Engineer: The target is a bacterial methylated-DNA--protein-cysteine methyltransferase, a repair protein that moves a methyl group from damaged DNA onto its own cysteine. The binder is a 72-residue minibinder.

Target sequence: MYYTYYQSPLGDIALTANDQGLTTLTFIAGKNGTSKEFKDSATSLIPEGYQENPEKFTQVCQQLTEYFTGERKKFDLPLAASGTPFQQKVWRALCEIKQGETKTYAWLAKKISNEKAVRAVGSANGANPIALIVPCHRVIGSNGKLTGYAGGLALKAKLLMHEGALFKP

Starting binder: MSEVKEKFYRAIDEDDKEGLVELVVEFTKEYVNEHPSEELEEQIRENLRENFKNASKDDLYEFAEVVISLAQ

Structure prediction before any mutation:
């Protein structure tokens, strides 16, 4: 199990992988570099016994750079996220949402042929371990669970603006 | 912030969709990604035009409020 950090225009990212592929991508909370919140978040995102190995992430980091510079609209990376069969089905459906588009949780539930599972789909979307590459930020709720507080909401909005997407609170 | 909000709302009120696109692009460059490539800028414009095509004024007001909040 390996990890590294990646500096993005939208904040630092913690990356983990195994020998089969990328396992997590998580934006680090707090201000870059020096805040206690940043250090606590960065440390807590890496399980004990993981080895720092930037070389395992060369392809991931290249594609992230290409995404943030606009050269890449779709990721092509081996992914090894752990999840239930239901979660995996939801995460595969998320990957069908193109850059610049948004969909609702109701749409996602329909996409996996279970229109009544909107709450469960929302839970699976929130459990996505590989942010950005599995584009859970492209799903917005009819309830608009953007609380208006900094952090996750501001980041989601910034990612969608980077993609030229239309979204609501 | 009042001046920025007025520019967004005027563009929406006047159905000036191209003006709204340019406001959002300039806001993105200021608060999201300082130095987008020309290719990224044009892709953002194309996506915004497509997304604004069928958006209601209420949709655009809600969008503008979230966008403006990023400056805070």
């Amino acid at each position: 199990m390996y990890y590294t950090y990646y500096q993005s225009p939208l904040g630092d990212i913690a990356l983990t992988a195994n020998d089969q592929g990328l396992t997590t991508l998580t934006f680090i909370a707090g201000k870059n570099g020096t805040s206690k919140e940043f250090k606590d978040s960065a440390t807590s995102l890496i399980p004990e016994g993981y080895q720092e190995n930037p070389e395992k992430f060369t392809q991931v980091c290249q594609q992230l750079t290409e995404y943030f510079t606009g050269e890449r609209k779709k990721f092509d990376l081996p992914l090894a996220a752990s999840g239930t069969p239901f979660q995996q089905k939801v995460w595969r459906a998320l990957c069908e949402i193109k850059q610049g588009e948004t969909k609702t949780y109701a749409w996602l539930a329909k996409k996996i042929s279970n229109e009544k599972a909107v709450r469960a789909v929302g839970s699976a979307n929130g459990a996505n371990p590989i942010a950005l590459i599995v584009p859970c930020h492209r799903v917005i709720g009819s309830n608009g669970k953007l609380t208006g507080y900094a952090g996750g909401l501001a980041l989601k909005a910034k990612l969608l603006m980077h993609e030229g997407a239309l979204f609501k609170p | 912030m009042s001046e920025v909000k007025e520019k967004f709302y005027r563009a929406i009120d006047e159905d000036d969709k191209e003006g709204l696109v340019e406001l959002v692009v300039e806001f993105t460059k200021e608060y999201v990604n300082e130095h987008p490539s020309e290719e990224l800028e044009e892709q953002i414009r194309e996506n915004l035009r497509e997304n604004f095509k069928n958006a209601s004024k209420d949709d655009l007001y809600e969008f503008a409020e979230v966008v403006i909040s990023l400056a805070q």

Where does the binder sit?

Analyst: Mostly on the target's C-terminal end: a helix carrying Lys158, Met161 and His162, then a loop from Gly164 to Pro169. The site also includes Pro9, Leu10, Gly100 and the stretch from Phe68 to Lys73. The binder covers it with helices 2, 3 and 4 and the loop after helix 2.

The structures here are computed, and every effect on binding is a prediction drawn from them, with nothing measured. Each round makes a substitution in the best design so far, called the reference, and is compared with it.

Engineer: The first round is L40N, in the binder's helix 3. What happens?

Analyst: It is predicted to be strongly deleterious. Leu40 rests against the target's Thr69, Gly70 and His162, bridging separate parts of the site. With the shorter, polar asparagine, the binder cannot be placed reliably, so there are no new contacts to interpret. Losing that bridge is a plausible cause.

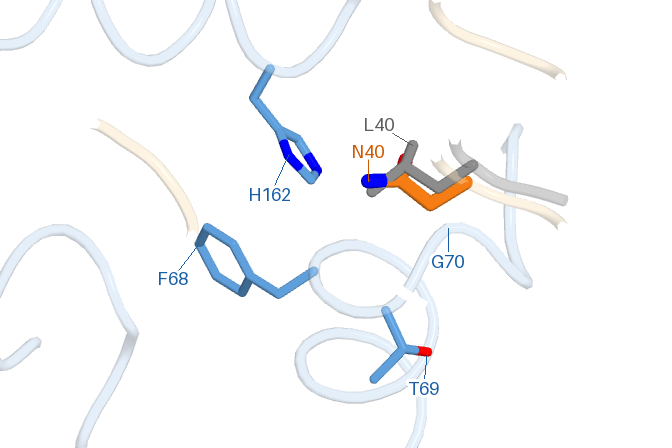
L40N near the target's Phe68, Thr69, Gly70 and His162, with the old side chain gray, the new one orange and target residues blue. Dashes in these pictures mark polar contacts in a single prediction; the text counts only contacts that most of the models share.

Engineer: What about V32T, in helix 2?

Analyst: It scores far below the reference, again without a trustworthy binding position. Val32 nestles among the target's Leu10, Lys158 and Met161. Threonine has nearly the same shape but swaps a methyl for a hydroxyl, which suggests that this spot needs a nonpolar group.

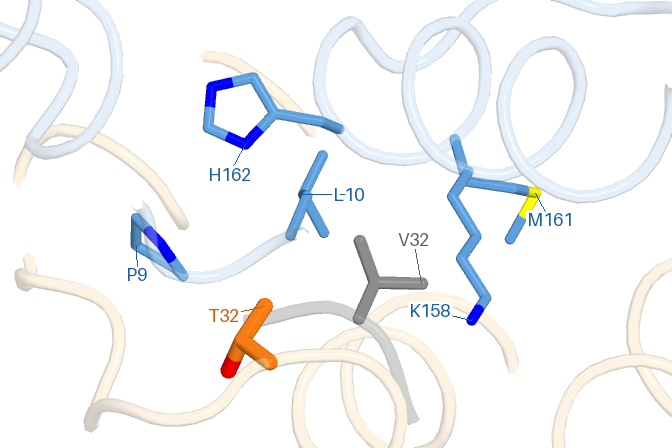
V32T with the target's Pro9, Leu10, Lys158, Met161 and His162.

Engineer: And N33M, in the loop that follows?

Analyst: That is predicted to be neutral. Asn33 hydrogen-bonds to the backbone of the target's Phe68, whereas methionine lies against Pro9, Leu10 and His162. The binder's Leu70 also loses touch with the target's Ala154 and Lys158. Gains and losses may cancel, and the starting design remains the reference.

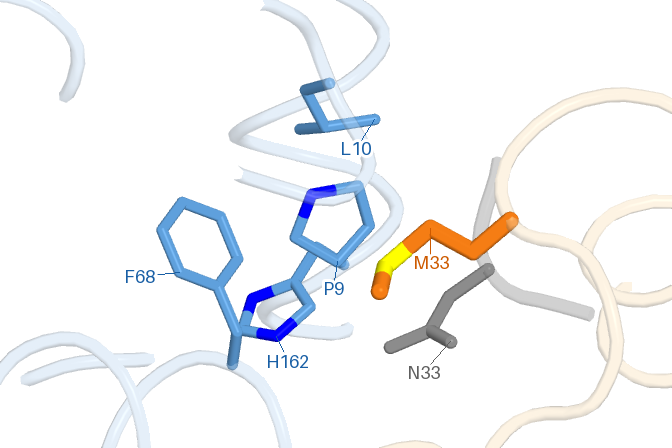
N33M with the target's Pro9, Leu10, Phe68 and His162.

Engineer: How does Y31I fare, in helix 2?

Analyst: It is predicted to be beneficial and becomes the reference. Tyr31 only grazes the target's Lys158, while isoleucine fits against both Lys158 and Met161. A compact aliphatic group probably suits methionine and the hydrocarbon stem of lysine.

Other contacts move too. The binder's Glu62 gains a salt bridge to the target's Lys168 and leaves Pro169, while binder residues Val32 and Leu70 let go of the target's Met161 and Ala157, respectively. The gain may therefore not be wholly local.

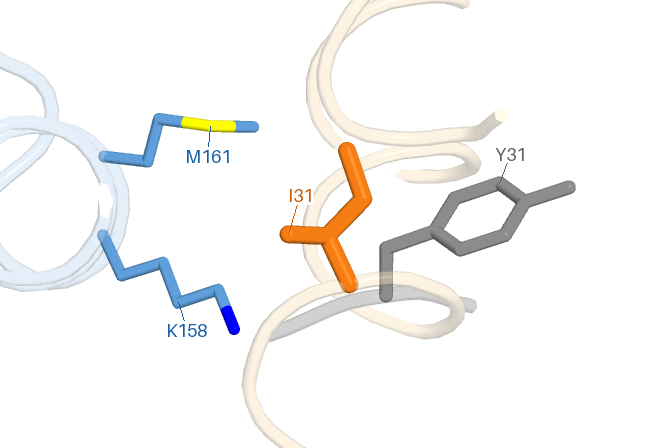
Y31I with the target's Lys158 and Met161.

Engineer: With Ile31 in place, what does N33Y do?

Analyst: It scores below the reference. Asn33 now touches the target's Pro9. Tyrosine keeps that contact, leans on His162 and hydrogen-bonds to it. These additions do not explain the decline, though a rigid ring may be awkward to accommodate in this loop.

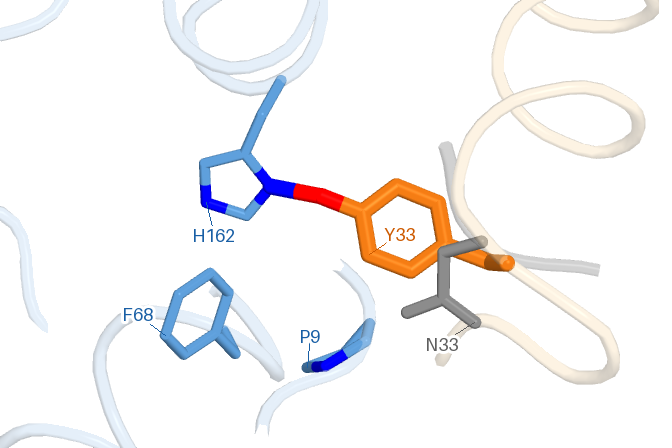
N33Y with the target's Pro9, Phe68 and His162.

Engineer: What comes of F63H, in helix 4?

Analyst: The prediction is beneficial, so His63 joins Ile31 in the reference. Phenylalanine lies against the target's Leu166 and Phe167. Histidine preserves those contacts and adds a hydrogen bond to the Phe167 backbone. A loop can leave backbone groups unpaired, and a flat ring containing nitrogen can satisfy one while still covering the nearby side chains. That is the likely advantage.

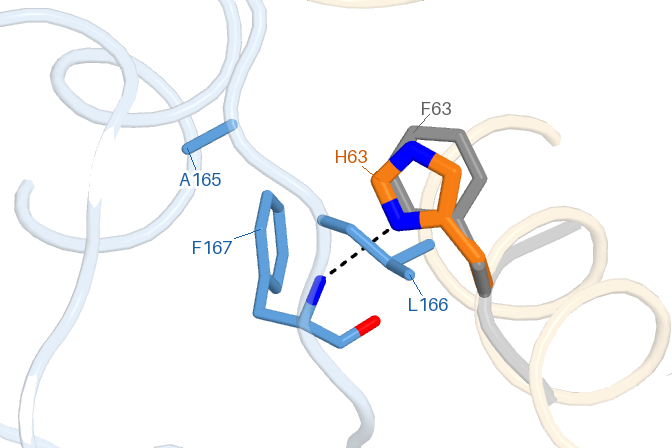
F63H with the target's Ala165, Leu166 and Phe167.

Engineer: N33M comes up again, now alongside Ile31 and His63. What is the result?

Analyst: This time it scores above the reference and is carried forward. Neither asparagine nor methionine holds a consistent target contact here, although the neighboring Val32 gains one with the target's His162. Any benefit seems indirect, and the contacts leave its cause unclear. A substitution that is neutral in one background can evidently matter in another.

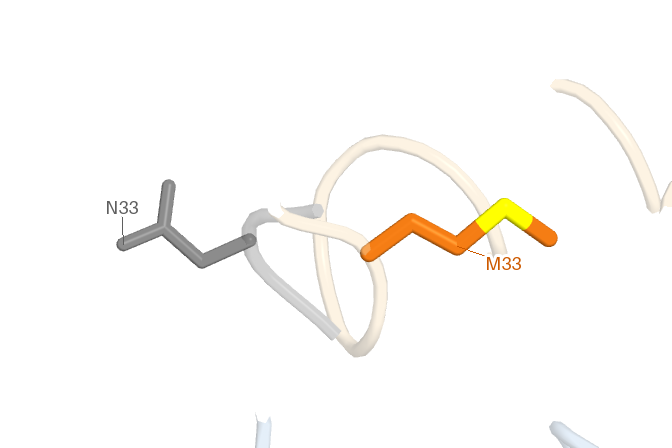
N33M, with the old binder overlaid on the new pose and no target residue near enough to draw.

Engineer: And L40N in this background?

Analyst: Once more it is predicted to be strongly deleterious. Asparagine retains the target's Thr69 but loses Gly70 and His162, and the binder shifts. Its Ile31 leaves the target's Lys158, its Val32 leaves Leu10, and its Ser37 loses a hydrogen bond to the Thr69 backbone. New contacts from the binder's Val32, Gln43 and Ile44 apparently do not compensate. Position 40 seems to help hold the whole binder in register.

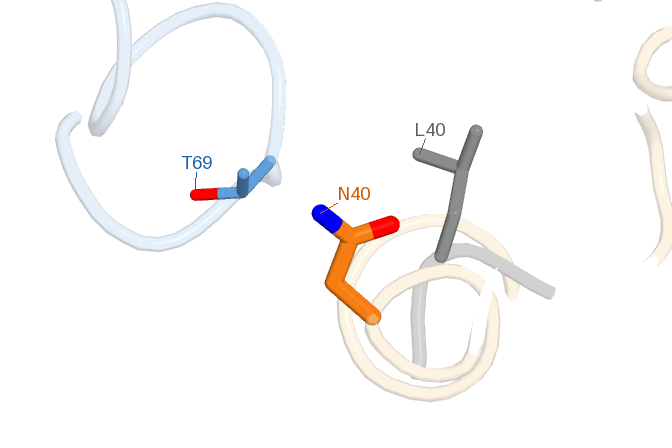
L40N beside the target's Thr69, with the old binder overlaid on the new pose.

Engineer: What about G19A, in helix 2?

Analyst: The predicted effect is neutral, and the reference keeps glycine. Neither residue makes lasting contact with the target. Alanine generally favors a helix more than glycine does, but no advantage shows here.

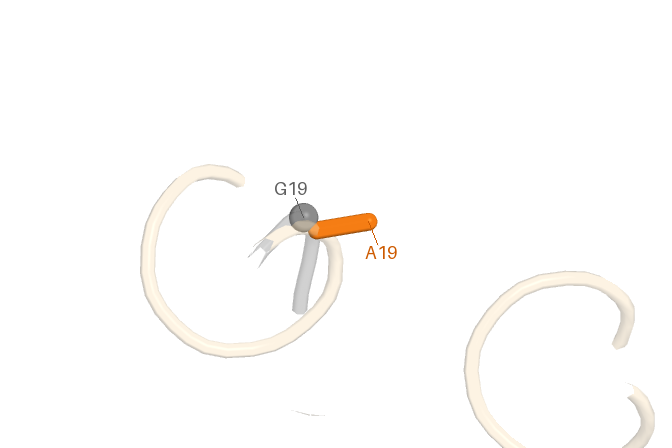
G19A, with no target residue near enough to draw.

Engineer: How does L48Y compare, in helix 3?

Analyst: It is predicted to be deleterious. Leu48 sits against the target's Gly164. Tyrosine stays there and adds a hydrogen bond to the Met161 backbone, but the binder's Asn47 stops nestling against the target's Gly100, and its Asn51 against Leu166. The larger ring may disturb the close fit of helix 3, costing more than the bond returns.

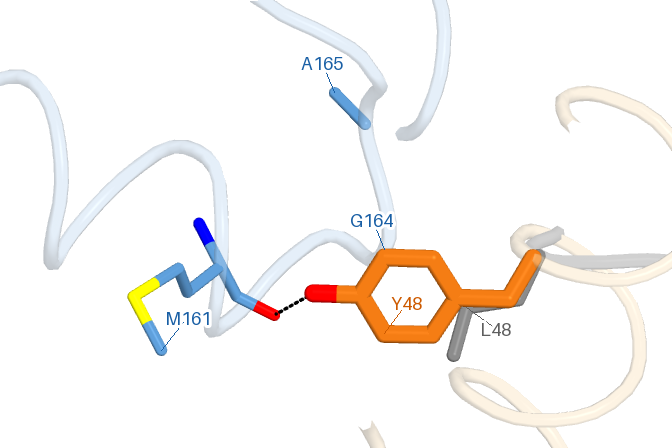
L48Y with the target's Met161, Gly164 and Ala165.

Engineer: And Q43E, in the same helix?

Analyst: It scores below the reference. Gln43 lies along the target's Lys73, and glutamate adds a salt bridge to that contact. The binder's Glu39 also moves away from the like-charged Glu71 of the target, and the binder's Leu70 regains the target's Ala154. All of this looks favorable, so the contacts do not account for the outcome.

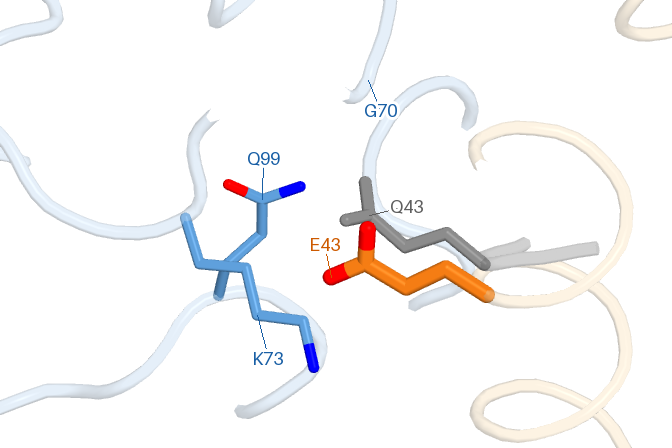
Q43E with the target's Gly70, Lys73 and Gln99.

Engineer: What does L40H do?

Analyst: It is predicted to be neutral, so leucine stays. Histidine reaches the target's Thr69, Gly70 and His162 just as leucine does, and hydrogen-bonds to the His162 backbone. The binder's Glu39 and Leu70 change contacts as they do with Q43E. Since polar histidine is tolerated and asparagine is not, the need here seems to be enough bulk to span the gap, with the hydrogen bond perhaps offsetting the cost of burying a polar ring.

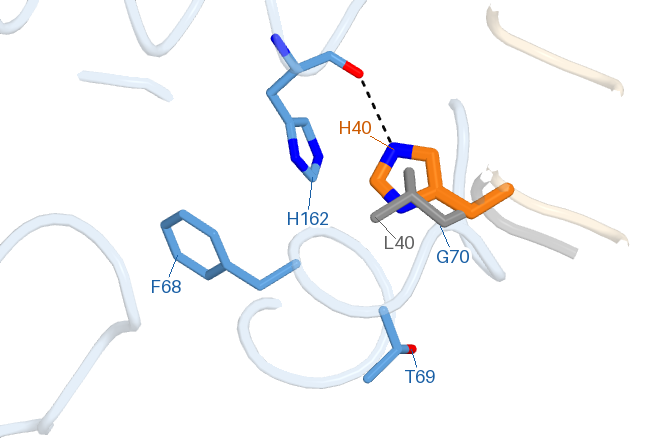
L40H with the target's Phe68, Thr69, Gly70 and His162.

Engineer: What happens with E62K, in helix 4?

Analyst: The predicted effect is deleterious. Glu62 rests against the target's Lys168 and forms a salt bridge with it, while lysine finds no stable partner. Replacing attraction with like charges is the probable cause. Elsewhere, the binder's Val32 loses the target's His162, while its Met33 and Leu70 pick up Pro9 and Ala154, respectively.

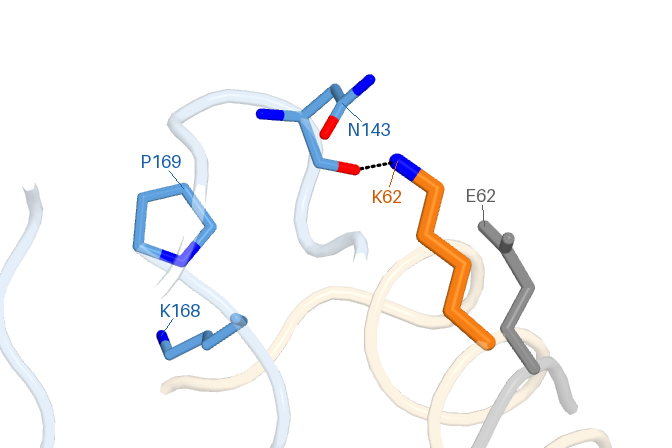
E62K with the target's Asn143, Lys168 and Pro169.

Engineer: And E34P, in the loop after helix 2?

Analyst: That scores below the reference. Glu34 touches the target's Pro9, and proline has no dependable contact. The binder's Met33 takes over at Pro9, but Val32 loses the target's His162. Proline restricts the backbone and removes its amide hydrogen, so it may reshape the loop unfavorably.

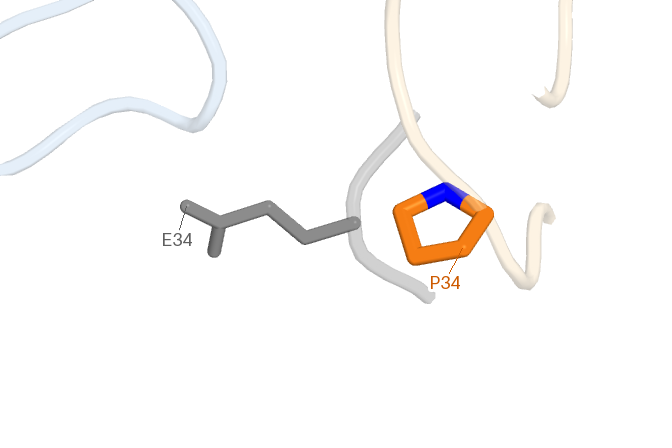
E34P, with the old binder overlaid on the new pose and no target residue near enough to draw.

Engineer: How about V67F, in helix 4?

Analyst: It comes out neutral in the predictions and is not adopted. Both valine and phenylalanine meet the target's Met161. The binder's Val32 gains Met161 and its Gln43 gains the target's Gly70, while Ile31 loses Lys158. There seems to be room for the ring, with contacts redistributed to no net gain.

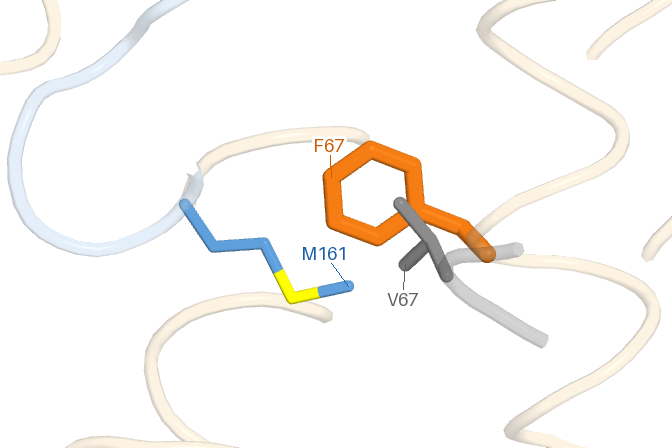
V67F with the target's Met161.

Engineer: What does Q43L give?

Analyst: It is predicted to be neutral, leaving the reference unchanged. Leucine lies along the target's Lys73 as glutamine does. The amide therefore appears dispensable, and either uncharged side chain serves.

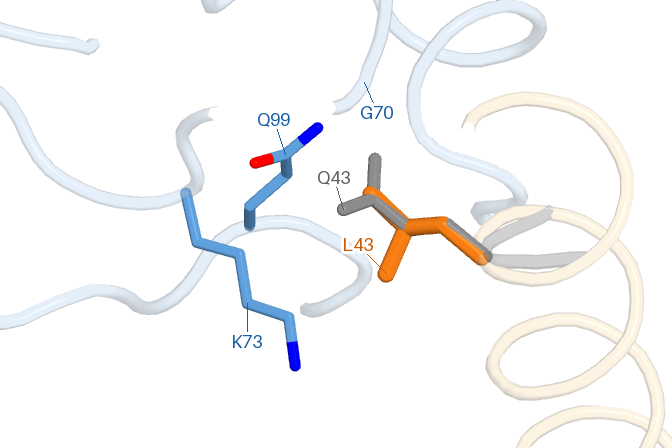
Q43L with the target's Gly70, Lys73 and Gln99.

Engineer: Which design is best overall?

Analyst: The one carrying Y31I, F63H and N33M. It scores far above the start, and its interface is predicted with confidence.

Final binder: MSEVKEKFYRAIDEDDKEGLVELVVEFTKEIVMEHPSEELEEQIRENLRENFKNASKDDLYEHAEVVISLAQ

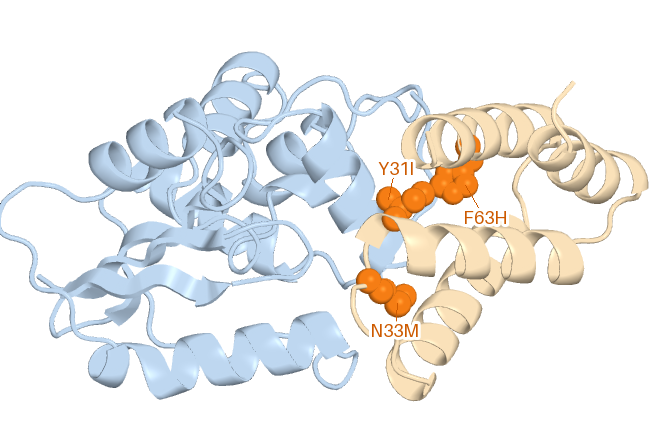
The whole final complex, with the target pale blue, the binder pale orange and side chains that differ from the start as orange spheres.

Engineer: So what does this target want from a binder?

Analyst: The predictions favor nonpolar side chains against the target's Leu10, Lys158, Met161 and His162, supplied by the binder's Ile31 and Val32, with valine or phenylalanine at 67. Binder position 40 needs to span the target's Thr69, Gly70 and His162, as leucine or histidine does.

Along the target's terminal loop, they favor binder Leu48 against Gly164, histidine at 63 to pair with the Phe167 backbone, and glutamate at 62 facing Lys168. The binder's Asp59 also pairs with that lysine, and its Ser37, Asn47 and Asn51 bond to the target's backbone, though none of these is varied. Methionine at binder position 33 helps only in the later background.

Above all, the predictions argue against asparagine at binder position 40 and threonine at 32. They also disfavor tyrosine at 33 or 48, proline at 34, glutamate at 43 and lysine at 62. An added hydrogen bond or salt bridge is no guarantee of a predicted gain, and the one from His63 comes with the surrounding fit intact.